Side-chain substitutions in a nanobody against GrdX

The target was the bacterial protein GrdX: MDFIIITNNNKVYNFYKETNDVFYFQKKDFLDLLEIVKEEIYKGHKLLSDPIMYNLENSENPYKSIAVSKDTFIDDGVQKKLIDGVISIAKKIPNRKNFSEFSENTLEEFRFIDLNLLTDGTKSFSY

The starting nanobody, numbered sequentially along its chain, was: EVQLLESGGGEVQPGGSLRLSCAASGFTISSSSMSWYRQAPGKQREWVSTITRDGRTFYAESVKGRFTISRDNAKNTLYLQMSSLRAEDTAVYYCAKLGSGRVGVIDDDDGFDYWGQGTLVTVKP

Modelled complex:
Amino acid sequence: MDFIIITNNNKVYNFYKETNDVFYFQKKDFLDLLEIVKEEIYKGHKLLSDPIMYNLENSENPYKSIAVSKDTFIDDGVQKKLIDGVISIAKKIPNRKNFSEFSENTLEEFRFIDLNLLTDGTKSFSY
Amino acid sequence: EVQLLESGGGEVQPGGSLRLSCAASGFTISSSSMSWYRQAPGKQREWVSTITRDGRTFYAESVKGRFTISRDNAKNTLYLQMSSLRAEDTAVYYCAKLGSGRVGVIDDDDGFDYWGQGTLVTVKP
């Protein structure tokens, strides 16, 4: 199963760069990444990882990694509703911190957590 | 040996158009993700657009709707069609080839092994 990865996490980029197409955006935040994913969904690609796998309202992790299908599919509207809803929820989260508000040790933990969530969420597609 | 040669830069009025070209040699252009970057004087190089091996296109928000990336596989050439140009688009524009296996867009110069020498675009005030 081929998928692409949209991420702001260099640990995810380095882990997948030789096996998958990784769209790495060092300077983009969570909402920016969701807008990129929305464009892919509207072109007919499918979400293959849950962009809300964890509680967005309580997560301070600035790193995000999202897998979408490499192929396009006929859209029945479900994927569009899903991504639009996720973006709406994300816009309502107050006081999200920037990368600069965290120590490097905390950022490294966050990068590792994001990688593990992605690898766990995509295991069924990596045969 | 991989070589990338940009051309098509020049001076243009606001609202004008230019097409940049990047002639590639030493590899087949459709075998890799190809990107355009730009660097204004005194600023860091910034990502503009990417076309992936399978033909997906991505754009920076600042150029979306105004710029179009494309390639001509028969000519082994990458293009950037720029329209509705603004003063903030003034920069040296670079094409870049991704140097490793399956990789996509990178919004900084990490992961790109091959760069052209650049072509200057000046949008007059």

All structures and effects on binding were computed by prediction, and none was measured.

1. The first mutant combined R56T, T57Q and D107F, and was predicted to underperform the starting design. Binder R56 had formed a salt bridge with target E40, while binder D107 had hydrogen-bonded to the backbone of target Q26 and K27. Removing these polar groups may have been costly, but the mutant could not be placed reliably, and no single substitution could be blamed. The starting sequence remained the working design.

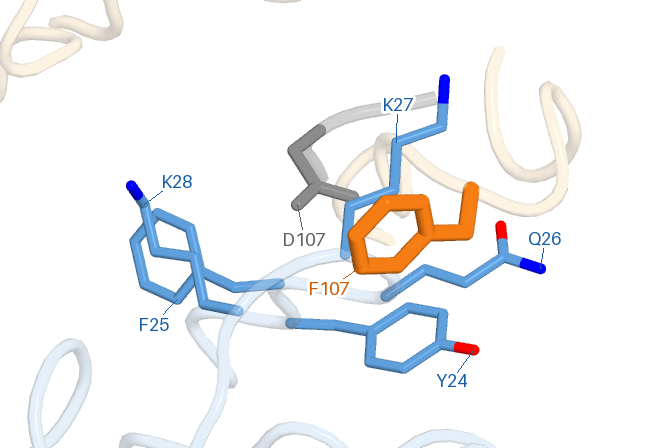
D107F overlaid on the earlier pose near target F25, Q26 and K27, with the old side chain gray, the new one orange and the target residues blue. The close-ups each come from a single predicted structure, whose polar contacts are dashed; some don't hold up in repeat predictions, and the text doesn't count them.

2. R53N, S100N and V105L together probably made no difference to predicted binding, and were not kept. Binder R53 had paired with target D21, binder S100 had grazed the surface, and binder V105 had rested against target F23 and F25. With the mutant's pose uncertain, the contacts could not explain this tolerance.

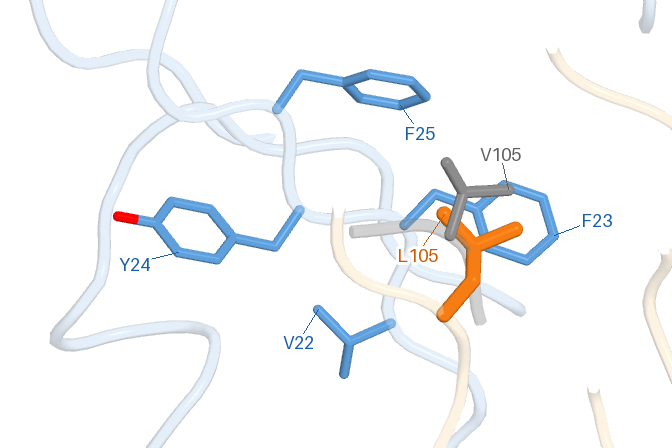
V105L beside target V22, F23, Y24 and F25.

3. Under D54W, the predicted affinity moved downward. Binder D54, in CDR2, had lain near the like charge of target D21, so removing its carboxylate might have offered relief. The bulky indole perhaps cost more than it saved, although no dependable pose emerged to show this.

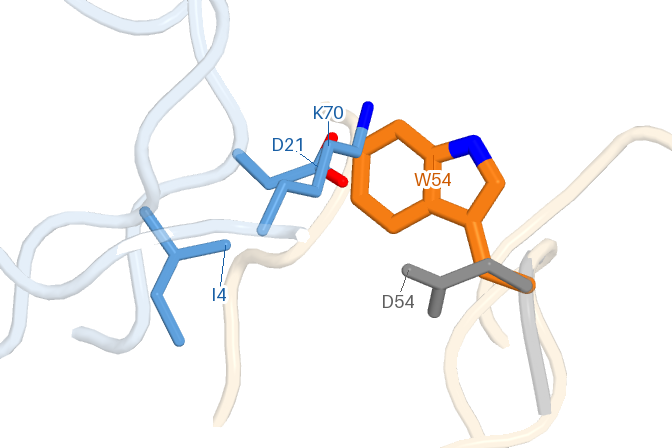
D54W overlaid on the earlier pose, with target I4, D21 and K70.

4. Under R102K, V103W and V105I, modelled binding was worse. This stretch of CDR3 had lain closely along the target, with binder R102 hydrogen-bonded to the backbone of target K17 and T19, and binder V103 against target Y13 and K17. Larger side chains at 103 and 105 may have crowded it, but the new pose was unresolved and the lysine could also have contributed.

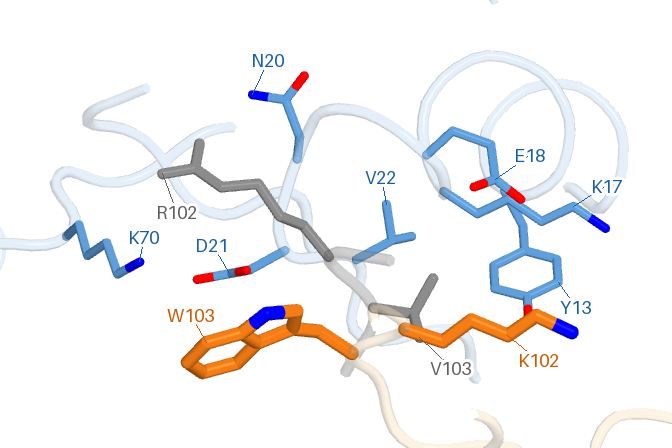
V103W and R102K among target residues including Y13, K17, N20 and D21.

5. The mutant carrying V103G, G104A and G111Y was predicted to outperform the working design, and replaced it. Binder G103 exchanged side-chain packing for a main-chain hydrogen bond with target K17. Binder A104 kept the backbone bond to target V22, added another to target Y24 and touched target F23, while binder Y111 only brushed target Y13. Binder I106 now held the contacts formerly made by V105, suggesting that the loop had slipped into a more favorable register. The credit belonged to the substitutions as a group.

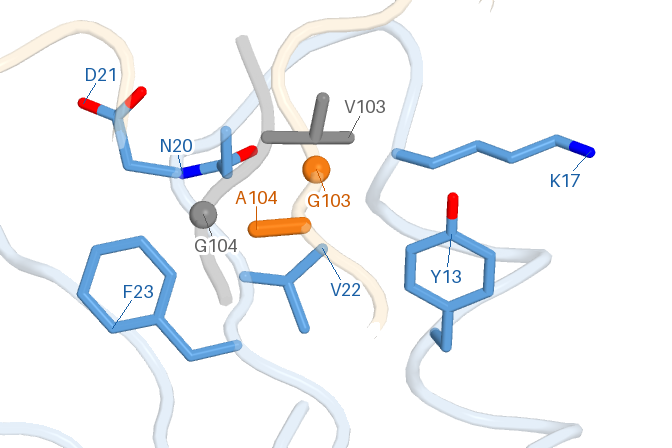
V103G and G104A with target residues including Y13, K17, V22 and F23.

6. G103A, I106Y and D107E probably impaired binding in the model, and were discarded. Binder A103 packed against target Y13 and K17 but lost the backbone bond to the latter. Binder Y106 retained the isoleucine's contacts, and binder E107 gained a salt bridge with target K28 while releasing target F25 and the Q26 backbone. The lost hydrogen bonds may have outweighed the gains, though the effects could not be separated.

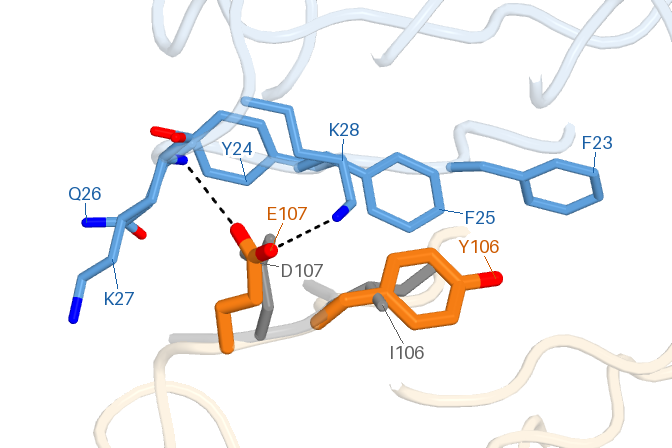
D107E and I106Y along target F23 through K28.

7. Under L98W, the computed affinity fell. Binder L98 had made only glancing contact with target Y13, and the mutant had no reliable pose. The site may have lacked room for a tryptophan, and leucine stayed.

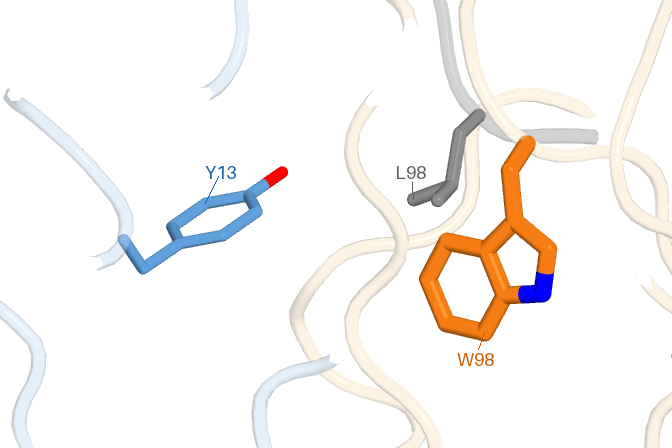
L98W beside target Y13.

8. With D110R, predicted binding was better, and the substitution was carried forward. The aspartate had made no lasting contact, and the arginine merely skimmed target N10, Y24 and Q26. Elsewhere, binder R102 gained a salt bridge with target D2 and binder D107 settled against target Q26, whereas binder K64 lost its bridge to target E39 and packing on target F23 thinned. The charge reversal may have acted indirectly, as the local contacts did not account for the gain.

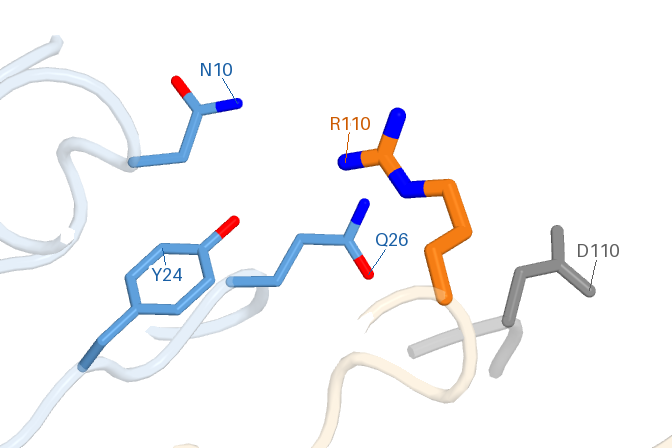
D110R near target N10, Y24 and Q26, with the old binder overlaid on the new pose.

9. The D54Y mutant was predicted to underperform the working design. Binder D54 by then scarcely reached target F23, whereas the tyrosine lay against target D21. Contacts also returned between binder F58 and target F23, and between binder K64 and target E39. These gains left the decline unexplained, but the result echoed D54W and suggested that large aromatics did not suit this position.

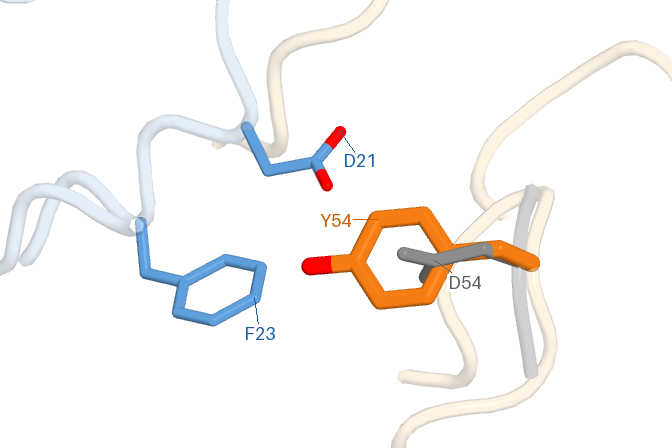
D54Y near target D21 and F23, with the old binder overlaid on the new pose.

10. D108R probably impaired binding, and by a large predicted margin. Binder D108 had hydrogen-bonded to target Y24 and packed against it and target Q26, whereas the arginine hardly reached Q26. The pose shifted, breaking the hydrogen bonds from binder G103 to target K17 and from binder Y111 to target N10. The reversal that had helped at position 110 thus appeared here to remove a short hydrogen-bond acceptor that anchored the loop.

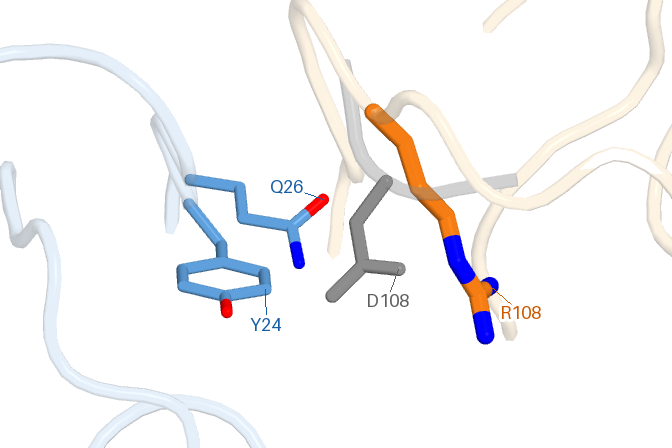
D108R beside target Y24 and Q26.

11. Under F58Y, the predicted affinity did not move appreciably. Either ring rested against target F25, and the added hydroxyl found no evident partner. Phenylalanine was retained.

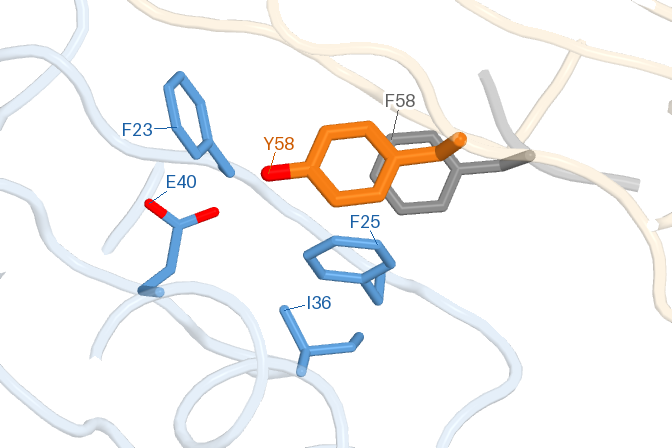
F58Y with target F23, F25, I36 and E40.

12. Under V105A, modelled binding was far better, and this mutant became the working design. Alanine touched target Y13 and Y24 just as valine had, while binder Y111 gained a hydrogen bond to target N14. The smaller side chain plausibly let the loop sit more snugly against the tyrosines. Leucine and isoleucine had brought no gain here, although both were tried alongside other substitutions and before the register changed.

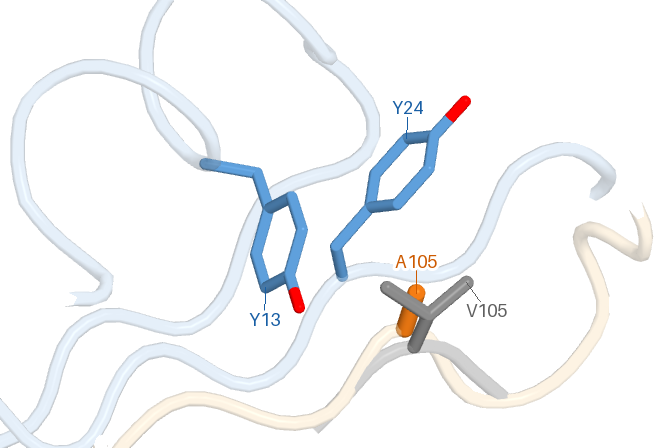
V105A beside target Y13 and Y24.

13. The T52I mutant was predicted to perform like the working design, and was not adopted. Isoleucine preserved the threonine's packing against target F23, while binder A104 lost contact with that ring. A more hydrophobic side chain apparently offered no net advantage.

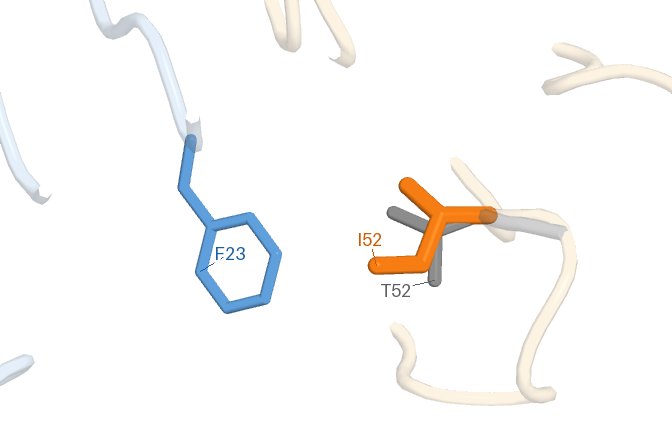
T52I beside target F23.

14. S33N probably weakened binding, according to the prediction. Neither residue at this CDR1 position made a persistent contact with the target. However, binder Y111 lost its hydrogen bond to target N14, and binder D54 approached the like charge of target D21. The larger amide may have disturbed the neighboring loops, and serine stayed.

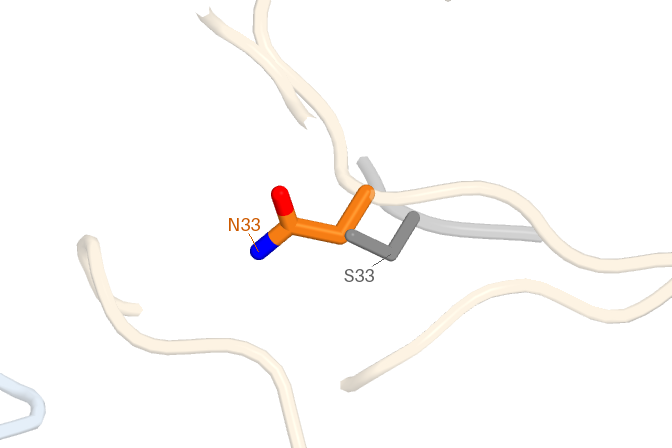
S33N, with no target residue near enough to be drawn.

15. When L98W was tried again in the current working design, the computed affinity moved sharply downward. The indole packed against target Y13, which leucine had only grazed, but binder A105 lost contact with target Y24 and binder Y111 lost its bond to target N14. In keeping with the earlier result, the extra bulk seemed to disrupt more useful interactions than it supplied.

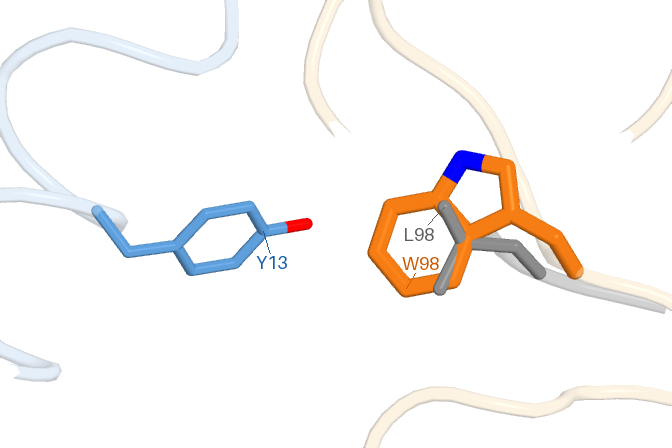
L98W with target Y13.

16. Under D107L, predicted binding was far worse. Leucine still lay against target F25, but the hydrogen bonds to the backbone of target Q26 and K27 disappeared. Farther along the loop, binder G103 lost its bond to target K17 and binder A105 its packing on target Y24. Since the mutants containing phenylalanine or glutamate here had also declined, both the polarity and the short reach of aspartate appeared to matter.

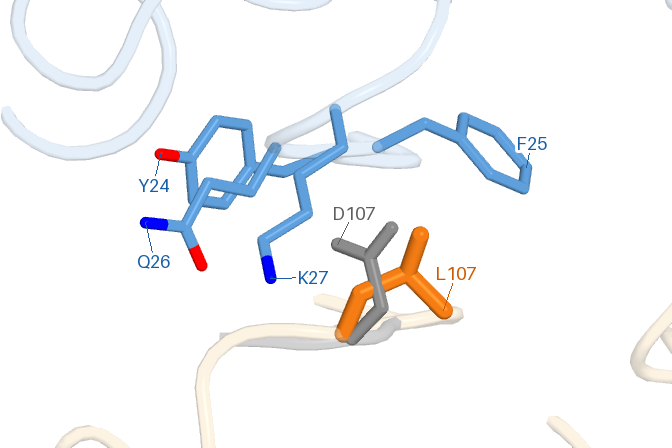
D107L with target Y24, F25, Q26 and K27.

The best design was mutant 12, which carried V103G, G104A, V105A, D110R and G111Y. It had a confidently modelled interface and was predicted to bind far better than the starting nanobody.

Its sequence was: EVQLLESGGGEVQPGGSLRLSCAASGFTISSSSMSWYRQAPGKQREWVSTITRDGRTFYAESVKGRFTISRDNAKNTLYLQMSSLRAEDTAVYYCAKLGSGRGAAIDDDRYFDYWGQGTLVTVKP

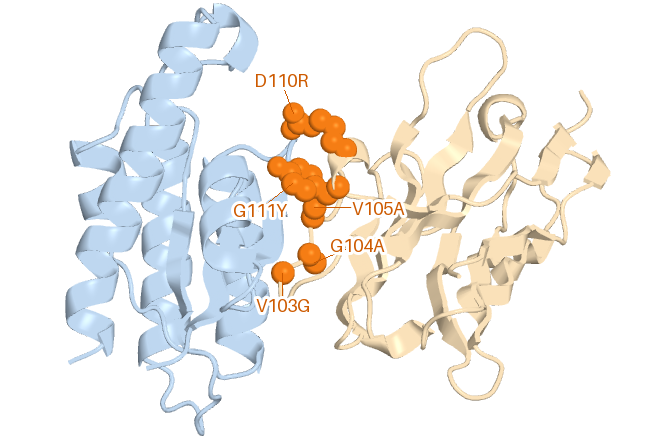
The final complex, with the target pale blue, the binder pale orange and the side chains that differ from the start as orange spheres.

Overall, the predictions favored a CDR3 that paired its backbone with target K17, V22 and Y24. Small residues suited binder positions 103 to 105, with the clearest evidence for alanine at 105. They were flanked by binder R102, which formed salt bridges with target D2 and D21, and binder I106, which lay against target Y24 and F25. Aspartate was favored at 107 for the backbone of target Q26 and K27, and at 108 for target Y24. Arginine was preferred to aspartate at 110, and binder Y111, never tested alone, engaged target Y13, N14 and Y24.

In CDR2, the modelled interface paired binder R53 and R56 with target D21 and E40, respectively. Binder T52 and F58 covered the hydrophobic patch of target F23, F25 and I36, and tolerated similarly shaped replacements without benefit. The predictions disfavored large aromatics at binder positions 54 and 98, asparagine at 33 and the loss of either anchoring aspartate. They favored a close backbone fit, held by short polar side chains, over added bulk.